# Mutating an antibody Fv against a LysM domain

The target was a LysM domain-containing protein from Oscillospiraceae, possibly just one domain of it, and the binder was an antibody Fv. All structures were modelled, and each mutation's effect came from comparing predicted interfaces, with nothing measured. Residues are numbered sequentially along each chain.

Target: MSPVKVSDLAFVNAKPAETYRVHTVVHGDTLWNIAVKYLGKGNRYTEIVKLNGLKSNVIYSGMKLKIPN

Starting design: VH: QVQLLESGGKLVKPGGSLRLSCAASGFTFSDHAMIWIRQAPGKGLEWISYINDNGGSIIYADSLMGRFTISRDNAKNSLYLQMNSLRTEDTAVYYCAREVELTTAGGLAGDVIGHWGQGTLVTVSS VL: DIVMTQSPLSLPVTPGEPASISCRSSQSLLILDGGSFLEWYLQKPGQSPQLLIYLASNRASGVPDRFSGSGSGTDFTLKISRVEAEDAGVYYCMQNLGSTYTFGGGTKVEIK

Structure prediction before any mutation:
């Protein structure tokens, strides 16, 4: 019985490195307008929510948000 | 009143190229993201590409990456689609569309496809 | 990729009767605070599509109140309480979560 050839799964199946930039929240920021600024589309604020594990749309001045590339 | 008028659709042979235009009027073009959507004869709607208000963010449907290029000229109130290496399956009516932001009474926001042009027919055939 | 599945494919309806169209997303479209990025569009014969419903349940301006959208997350429904002749056409759901747009395959409503 021939063994199945096992490729290097770590190399073949590696997930892309997560890349992001960091935005420090300032007065007047919303997730929507941050998404427009960095991502070009307001609906993409949901990507910021997911990347940061946010539980609400509320953000505070000084808060650091990862923004996906 | 918002108007979007596509042009440039015609019969092209496979492997050919074609540039579509969309003339916008009745709104501040540079304030809005724009979208191309197509519909093959007798088939459903398929999103092609998105470009934001200043052209700084562009997104393509995965199946079309590398063959089509979206662009805009805000001074001319015009949206473009450059289509290269055309295939018979690219035969469709091509719609230009304007994205708008709508909100609910509860303060939720969403981008929607608010206005569509009449479409221009591209036929790719031997 | 998010896949949008509509049913039925074709829906013949007698004028004055209700109609119901189903749309299912392969991934949750739920956003924080309970909304879903799900839209409904109608394409009448010979016309461009037009927006009917946004954020799953909100009627666009000028859309008659016989149209209602419901559902959340992955399962959505468009209902027409009493179908009129001008409601004939193809209805599409569409997801707009994040950076991509995906239409359902369409439901053709035919008036008998």
């Amino acid at each position: 019985m021939s063994p199945v050839k096992v490729s290097d799964l770590a190399f073949v199946n590696a997930k892309p490195a997560e890349t992001y930039r960091v935005h420090t929240v300032v007065h007047g920021d919303t997730l929507w307008n941050i998404a427009v600024k960095y991502l070009g589309k307001g609906n993409r604020y949901t990507e910021i929510v997911k990347l940061n594990g946010l539980k609400s749309n509320v953000i505070y001045s000084g808060m650091k948000l990862k923004i996906p590339n | 009143q918002v108007q979007l008028l596509e042009s440039g659709g015609k019969l092209v042979k496979p492997g050919g190229s074609l540039r579509l235009s969309c003339a916008a009027s009745g709104f501040t073009f540079s304030d809005h993201a724009m979208i191309w959507i197509r519909q093959a004869p007798g088939k459903g709607l398929e999103w092609i590409s998105y470009i934001n208000d200043n052209g700084g963010s562009i997104i393509y449907a995965d199946s079309l990456m590398g063959r089509f290029t979206i662009s805009r000229d805000n001074a001319k109130n015009s949206l473009y689609l450059q289509m290269n290496s055309l295939r018979t399956e690219d035969t469709a009516v091509y719609y230009c569309a304007r994205e708008v932001e709508l909100t609910t009474a509860g303060g939720l926001a969403g981008d929607v496809i608010g206005h569509w042009g009449q479409g221009t027919l591209v036929t790719v055939s031997s | 990729d998010i896949v949008m599945t509509q049913s039925p494919l074709s829906l013949p309806v007698t004028p004055g009767e209700p109609a119901s169209i189903s749309c299912r997303s392969s991934q949750s479209l739920l956003i924080l605070d309970g909304g879903s990025f799900l839209e409904w569009y109608l394409q009448k014969p010979g016309q461009s599509p037009q927006l009917l419903i946004y954020l799953a349940s909100n009627r666009a301006s000028g859309v008659p109140d016989r149209f209602s959208g419901s559902g959340s997350g992955t399962d959505f429904t468009l209902k027409i309480s009493r179908v009129e002749a001008e409601d004939a056409g193809v209805y599409y759901c569409m997801q707009n979560l994040g950076s991509t747009y995906t239409f359902g395959g369409g439901t053709k409503v035919e008036i008998k």

The starting design sat across a largely helical patch of the target. Target Lys41 formed a salt bridge with heavy-chain Glu99 and hydrogen bonds with light-chain Asn96 and Tyr101. Heavy-chain Glu101, Ala109 and Asp111 lay against target Trp32, while CDR-H2 met target Leu39 through Lys41. CDR-L3 also ran along target Asn43 through Glu47, and CDR-L1 reached target Tyr45, Val49 and the loop ending at Asn57.

Each candidate was built on and compared with the working design, the best one so far.

## Candidate 1: light-chain Asn96Gly

Light-chain Asn96Gly gave a predicted loss. The asparagine had hydrogen-bonded to target Lys41 and, through its backbone, to Asn43. The mutant could not be placed reliably, but glycine has no side chain to offer the lysine and may have loosened CDR-L3.

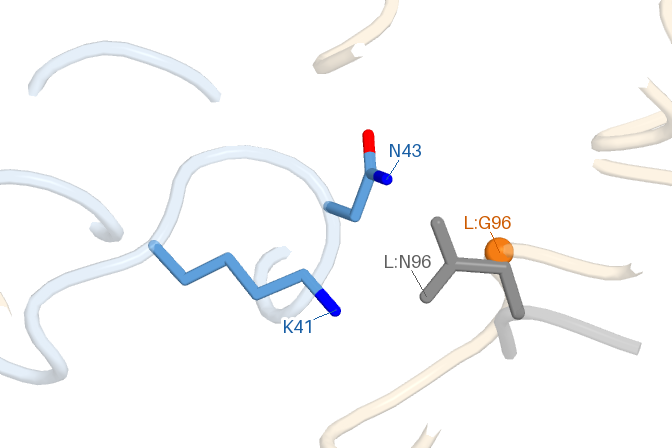
Light-chain Asn96Gly beside target Lys41 and Asn43, with the old side chain gray, the new residue orange and target residues blue. The close-ups each come from a single predicted structure, whose polar contacts are dashed; the text counts only contacts that most of the models share.

## Candidate 2: light-chain Ser99Gly and Tyr101Arg

Light-chain Ser99Gly with Tyr101Arg was strongly disfavored by the calculation. Ser99 had touched target Arg44 and made a backbone hydrogen bond to Glu47, and Tyr101 had hydrogen-bonded to Lys41. No dependable pose emerged. Arginine may have repelled the lysine, though the two mutations could not be separated.

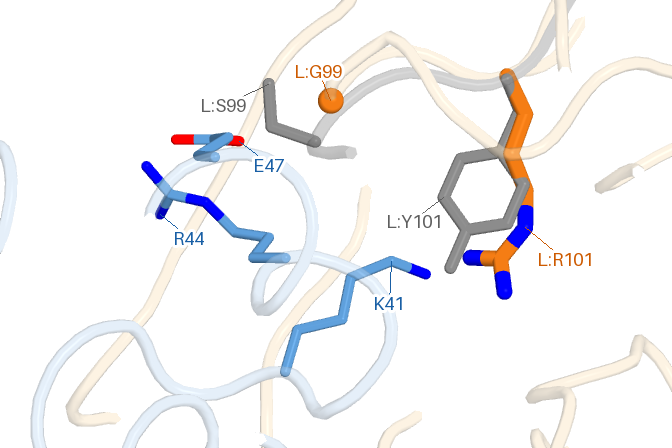
Light-chain Ser99Gly and Tyr101Arg, laid onto the earlier pose, with target Lys41, Arg44 and Glu47.

## Candidate 3: heavy-chain Ala109Gly

Heavy-chain Ala109Gly underperformed in silico. The alanine had rested against target Trp32. The new pose was uncertain, but deleting the methyl group plausibly cost nonpolar contact and made CDR-H3 more flexible.

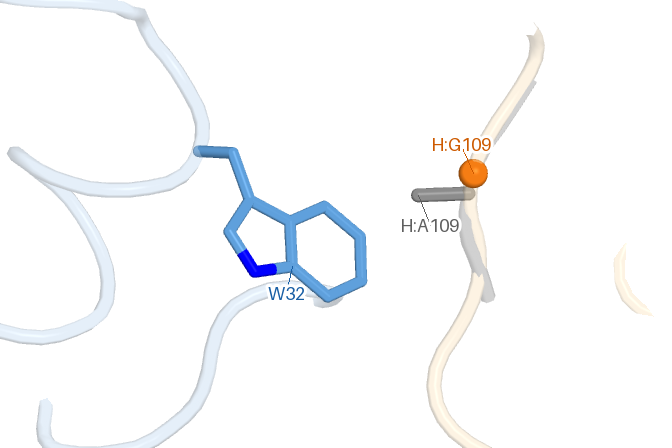
Heavy-chain Ala109Gly next to target Trp32.

## Candidate 4: heavy-chain Gly110Phe and light-chain Tyr101Gln

Heavy-chain Gly110Phe and light-chain Tyr101Gln together were predicted to destabilize the complex. Gly110 had only grazed target Trp32 and Asn43, while Tyr101 had bonded to Lys41. Without a trustworthy pose, crowding by the phenyl ring and loss of the tyrosine's bond both remained possible causes.

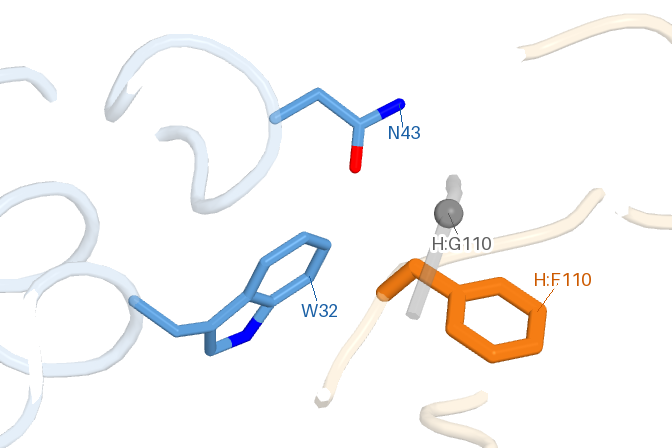
Heavy-chain Gly110Phe near target Trp32 and Asn43.

## Candidate 5: heavy-chain Ala109Pro and light-chain Leu32Ile

Heavy-chain Ala109Pro with light-chain Leu32Ile produced a predicted gain and became the working design. Proline kept the contact with target Trp32 and may have stiffened the loop. Isoleucine retained leucine's contacts with target Val49, Lys55, Ser56 and Asn57 and added Leu54, while light-chain Asp33 settled against Asn57. Either mutation could have supplied the benefit.

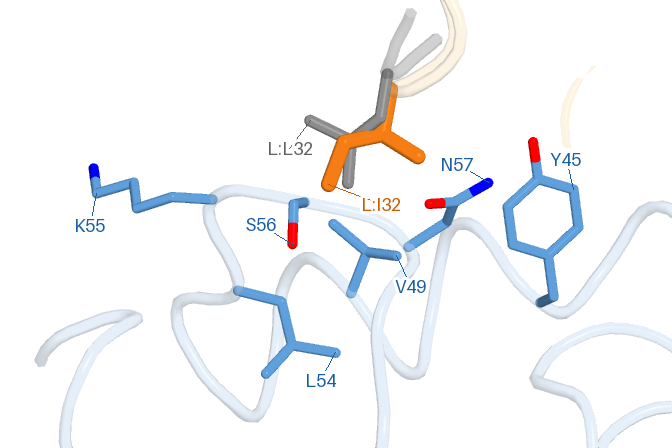
Light-chain Leu32Ile among target Tyr45, Val49, Leu54, Lys55, Ser56 and Asn57.

## Candidate 6: light-chain Asn96Gly

On the new background, light-chain Asn96Gly brought a large predicted loss. Asn96 had still been bonded to target Lys41 and Asn43, and the model again failed to settle on a pose without it. This suggested that the polar link continued to matter.

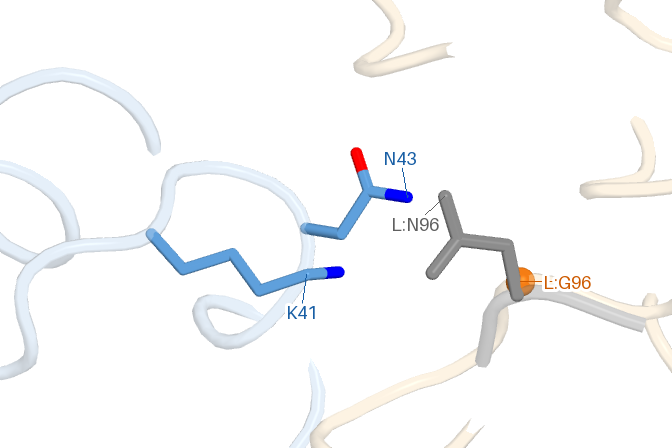
Light-chain Asn96Gly with target Lys41 and Asn43.

## Candidate 7: light-chain Phe37Leu

Light-chain Phe37Leu was predicted to destabilize the complex severely. The phenylalanine had lain against target Asn43, Tyr45 and Thr46, and the mutant's placement was unreliable. Leucine is also hydrophobic, so the ring's size and flat face were probably what suited this surface.

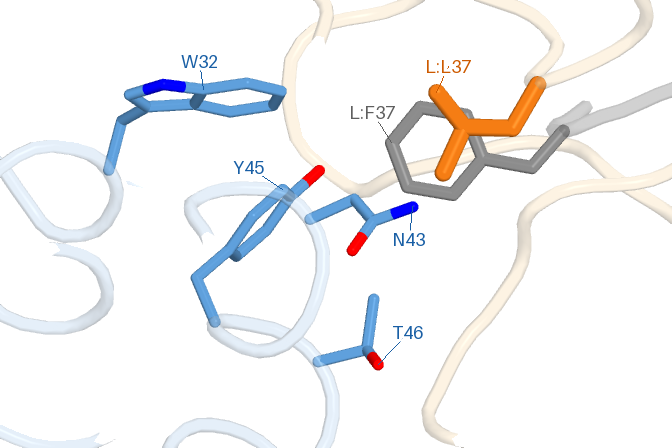
Light-chain Phe37Leu near target Trp32, Asn43, Tyr45 and Thr46.

## Candidate 8: heavy-chain Ser57Gln and light-chain Asp33Asn

The calculation disfavored heavy-chain Ser57Gln combined with light-chain Asp33Asn. Glutamine traded serine's hydrogen bond to the backbone of target Leu39 for packing against that residue. Asn33 only brushed target Asn57, to which the aspartate had hydrogen-bonded. Light-chain Ile32 also lost target Leu54 and Lys55, and light-chain Phe37 lost Thr46, suggesting that CDR-L1 had loosened.

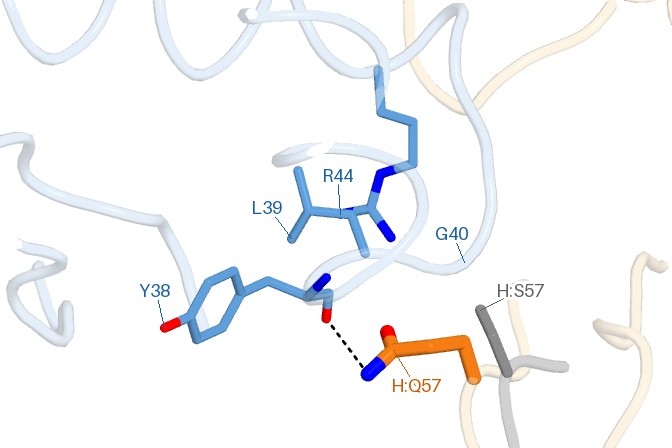
Heavy-chain Ser57Gln beside target Tyr38, Leu39, Gly40 and Arg44.

## Candidate 9: light-chain Asn96Gly and Leu97Asp

Light-chain Asn96Gly with Leu97Asp made no clear difference in silico and was not kept. Gly96 lost the bond to target Lys41 but held the backbone bond to Asn43. Asp97 touched target Thr46 as leucine had and added a hydrogen bond to it. Light-chain Ile31 gained Thr46, and light-chain Ile32 and Asp33 gained Tyr45, though Asp33 stopped packing against Asn57. Since the glycine alone had fared badly, the aspartate apparently compensated.

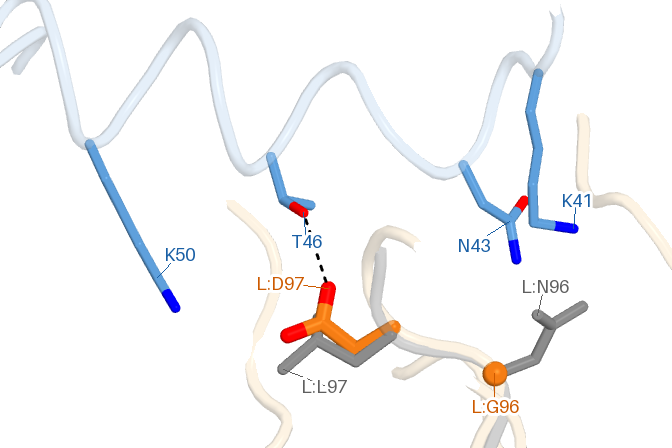
Light-chain Asn96Gly and Leu97Asp with target Lys41, Asn43, Thr46 and Lys50.

## Candidate 10: heavy-chain Ser57Gln

Heavy-chain Ser57Gln alone was predicted to stabilize the complex and was carried forward. In place of serine's bond to the target Leu39 backbone, the longer side chain lay against Leu39 and hydrogen-bonded to Arg44. Light-chain Ser28 and Leu30 also picked up contacts at target Asp8 and Ala10, far from the mutation, so the gain may not have been wholly local. The result implicated light-chain Asp33Asn in the loss seen with candidate 8.

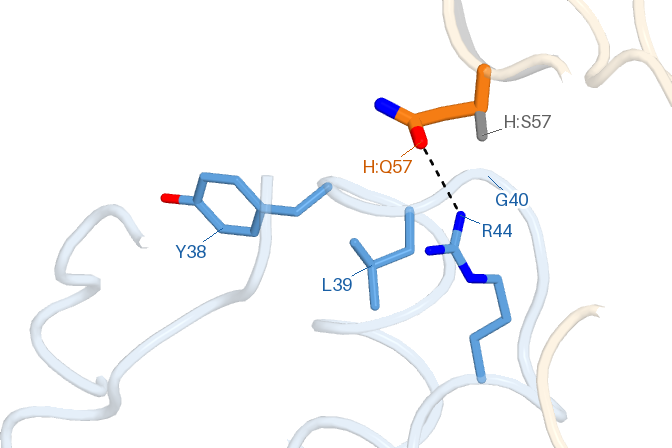
Heavy-chain Ser57Gln with target Tyr38, Leu39, Gly40 and Arg44, the old binder laid onto the new pose.

## Candidate 11: heavy-chain Glu101Ile and light-chain Ile32Val

Heavy-chain Glu101Ile with light-chain Ile32Val left the prediction essentially level and was set aside. Ile101 stayed against target Trp32 without glutamate's hydrogen bond. The smaller Val32 kept target Val49, Ser56 and Asn57 but lost Leu9, Tyr45 and Lys55. The contacts at target Asp8 and Ala10 vanished, while light-chain Gly98 gained a backbone bond to Thr46. Opposing effects may have cancelled.

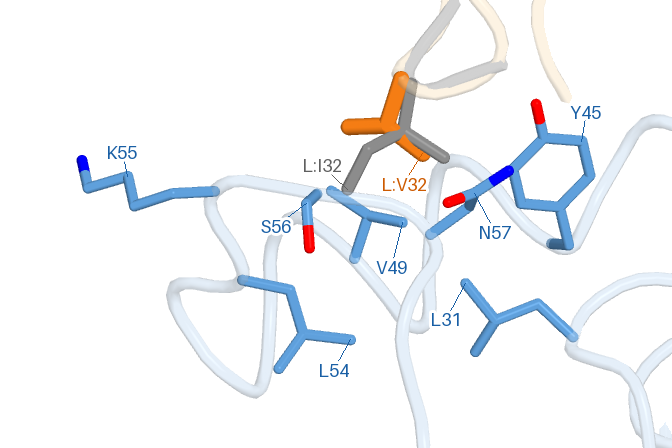
Light-chain Ile32Val with target Leu31, Tyr45, Val49, Leu54, Lys55, Ser56 and Asn57, the old binder laid onto the new pose.

## Candidate 12: light-chain Phe37Leu

Retried on the current working design, light-chain Phe37Leu underperformed badly in silico. Once again, removing the ring from target Asn43, Tyr45 and Thr46 left no credible pose, strengthening the case for an aromatic side chain here.

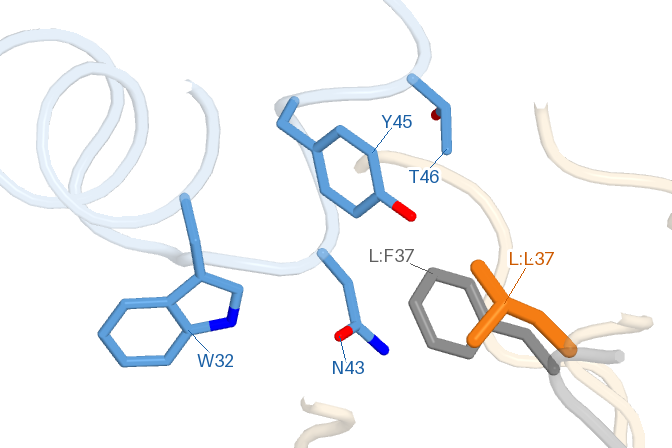
Light-chain Phe37Leu alongside target Trp32, Asn43, Tyr45 and Thr46.

## Candidate 13: heavy-chain Asn52Trp and light-chain Leu97Asn

A predicted loss followed heavy-chain Asn52Trp with light-chain Leu97Asn. Tryptophan spread across target Lys37 through Gly40, where asparagine had touched only Gly40. Asn97, however, scarcely reached target Asn43 and Thr46, whereas leucine had pressed against Ala10 and Thr46. Light-chain Ser99 lost target Arg44 but gained a bond to Glu47, and light-chain Ile31 and Phe37 added contacts. Broader contact did not bring a gain, and neither mutation could be blamed alone.

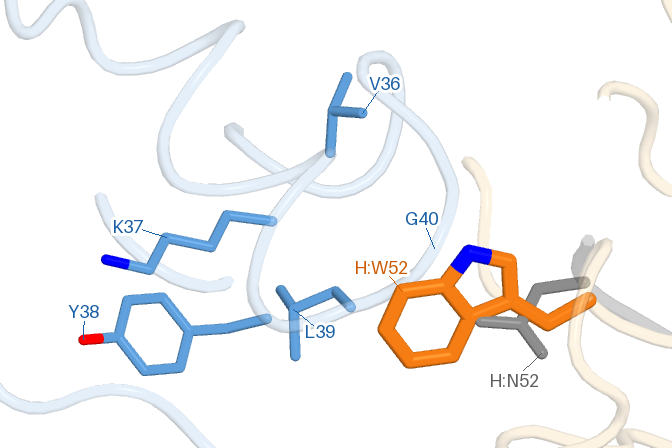
Heavy-chain Asn52Trp near target Val36, Lys37, Tyr38, Leu39 and Gly40.

## Candidate 14: light-chain Ile32Phe and Phe37Tyr

Light-chain Ile32Phe with Phe37Tyr was disfavored by the calculation. Phe32 kept most of isoleucine's contacts but lost target Tyr45. Tyr37 held target Asn43 and Tyr45 but lost Thr46. Light-chain Asp33 also gave up a hydrogen bond to Tyr45, although heavy-chain Ile59 gained target Arg44. The added bulk may have disturbed the fit around Tyr45.

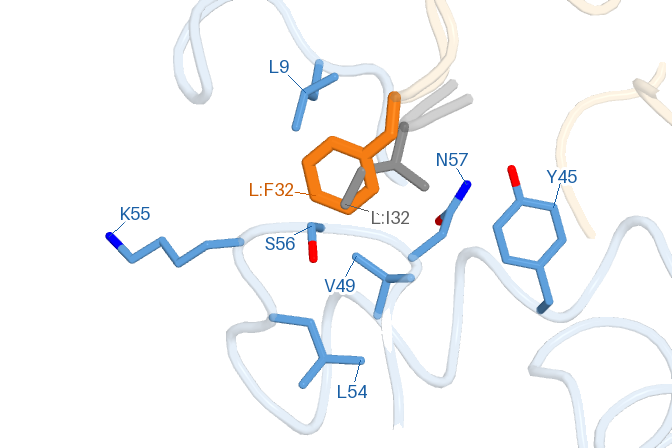
Light-chain Ile32Phe among target Leu9, Tyr45, Val49, Leu54, Lys55, Ser56 and Asn57.

## Candidate 15: light-chain Leu30Phe and Asn96Thr

Light-chain Leu30Phe and Asn96Thr together caused a steep predicted loss. Leu30 had touched target Val4 and Asp8 and shared a backbone hydrogen bond with Ala10. Asn96 had bonded to target Lys41 and Asn43. The mutant's pose was unresolved. Threonine may have been too short to reach the lysine, but the phenylalanine could also have contributed.

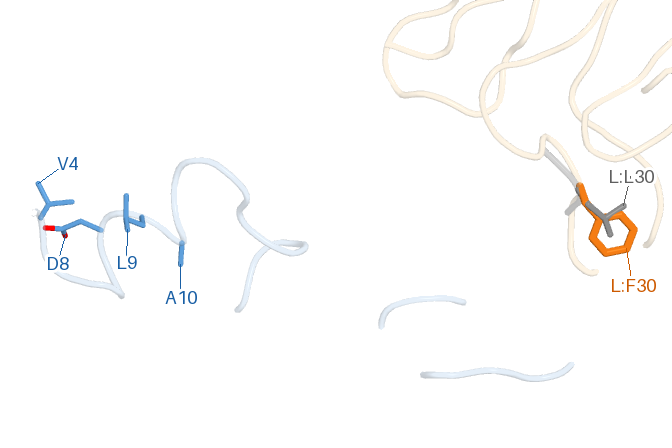
Light-chain Leu30Phe beside target Val4, Asp8, Leu9 and Ala10.

## Candidate 16: heavy-chain His32Tyr and Glu101Val

Heavy-chain His32Tyr with Glu101Val outperformed the working design in silico and replaced it. Neither histidine nor tyrosine at position 32 made lasting contact with the target. Valine packed against target Trp32 without glutamate's hydrogen bond, and heavy-chain Gln57 gained a bond to the target Tyr38 backbone. A compact nonpolar group may suit the indole ring, but an indirect effect of the tyrosine could not be excluded.

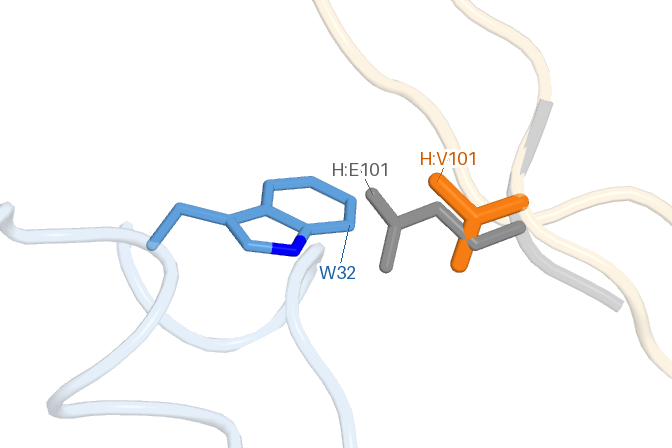
Heavy-chain Glu101Val next to target Trp32.

## Candidate 17: heavy-chain Gly110Ala and Gly114Asp

Heavy-chain Gly110Ala with Gly114Asp was roughly neutral in the calculation and was not adopted. Alanine, like glycine, only skimmed target Trp32 and Asn43, and position 114 had no persistent target contact before or after. Heavy-chain Gln57 lost its bond to the target Tyr38 backbone without evident cost.

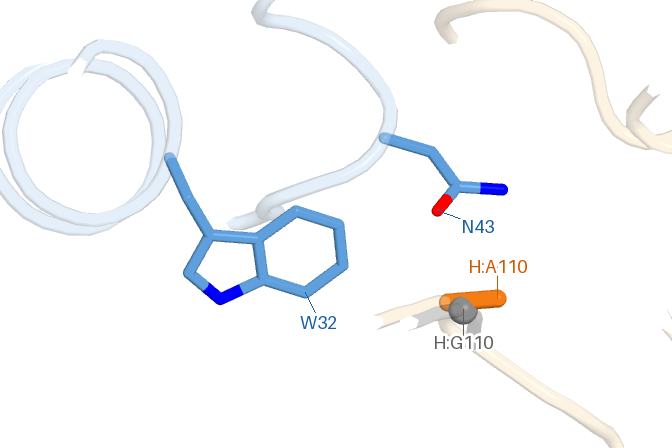
Heavy-chain Gly110Ala with target Trp32 and Asn43, the old binder laid onto the new pose.

## The final design

Candidate 16 was the best overall, with a confidently modelled interface and a large predicted gain over the start. It carried heavy-chain His32Tyr, Ser57Gln, Glu101Val and Ala109Pro, plus light-chain Leu32Ile.

Final design: VH: QVQLLESGGKLVKPGGSLRLSCAASGFTFSDYAMIWIRQAPGKGLEWISYINDNGGQIIYADSLMGRFTISRDNAKNSLYLQMNSLRTEDTAVYYCAREVVLTTAGGLPGDVIGHWGQGTLVTVSS VL: DIVMTQSPLSLPVTPGEPASISCRSSQSLLIIDGGSFLEWYLQKPGQSPQLLIYLASNRASGVPDRFSGSGSGTDFTLKISRVEAEDAGVYYCMQNLGSTYTFGGGTKVEIK

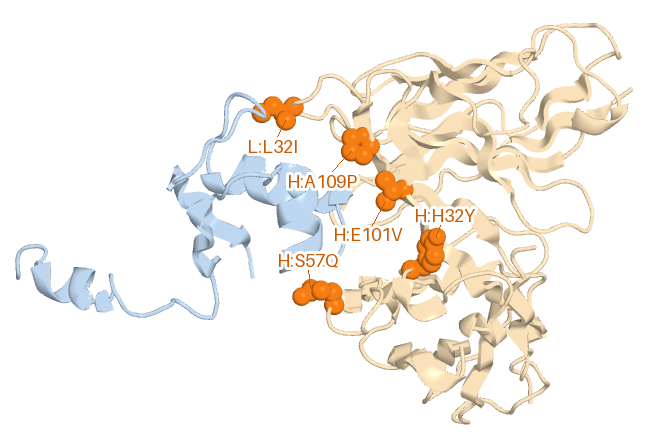
The whole final complex, with the target pale blue, the binder pale orange and side chains that differ from the start as orange spheres.

## What this target wants from a binder

The predictions favored surrounding target Lys41 with acidic and hydrogen-bonding groups: heavy-chain Glu99 and Asp111, and light-chain Asn96 and Tyr101. Asp111 also bonded to the backbone of target Gly42 and Asn43, and heavy-chain Tyr50 to that of Gly40, though these heavy-chain residues were never varied. Every candidate replacing Asn96 or light-chain Tyr101 was disfavored, except when Asp97 supplied a new bond to target Thr46.

Nonpolar contact was favored on either side. Target Trp32 was best matched by compact residues, heavy-chain Val101 and Pro109, and the surface from target Val49 to Asn57 by light-chain Ile32, although each arrived in a pair. Light-chain position 37 favored phenylalanine against target Asn43, Tyr45 and Thr46.

At the edges, the calculation preferred aspartate at light-chain 33, by target Tyr45 and Asn57, and glutamine at heavy-chain 57, by target Tyr38 through Gly40. The glutamine was the only gain isolated to a single mutation, although its hydrogen-bond partner shifted between models.

The clearest things to avoid were leucine at light-chain 37, glycine at heavy-chain 109 and an uncompensated glycine at light-chain 96. Larger aromatic residues at contact positions were also disfavored, but were only ever tried alongside another mutation.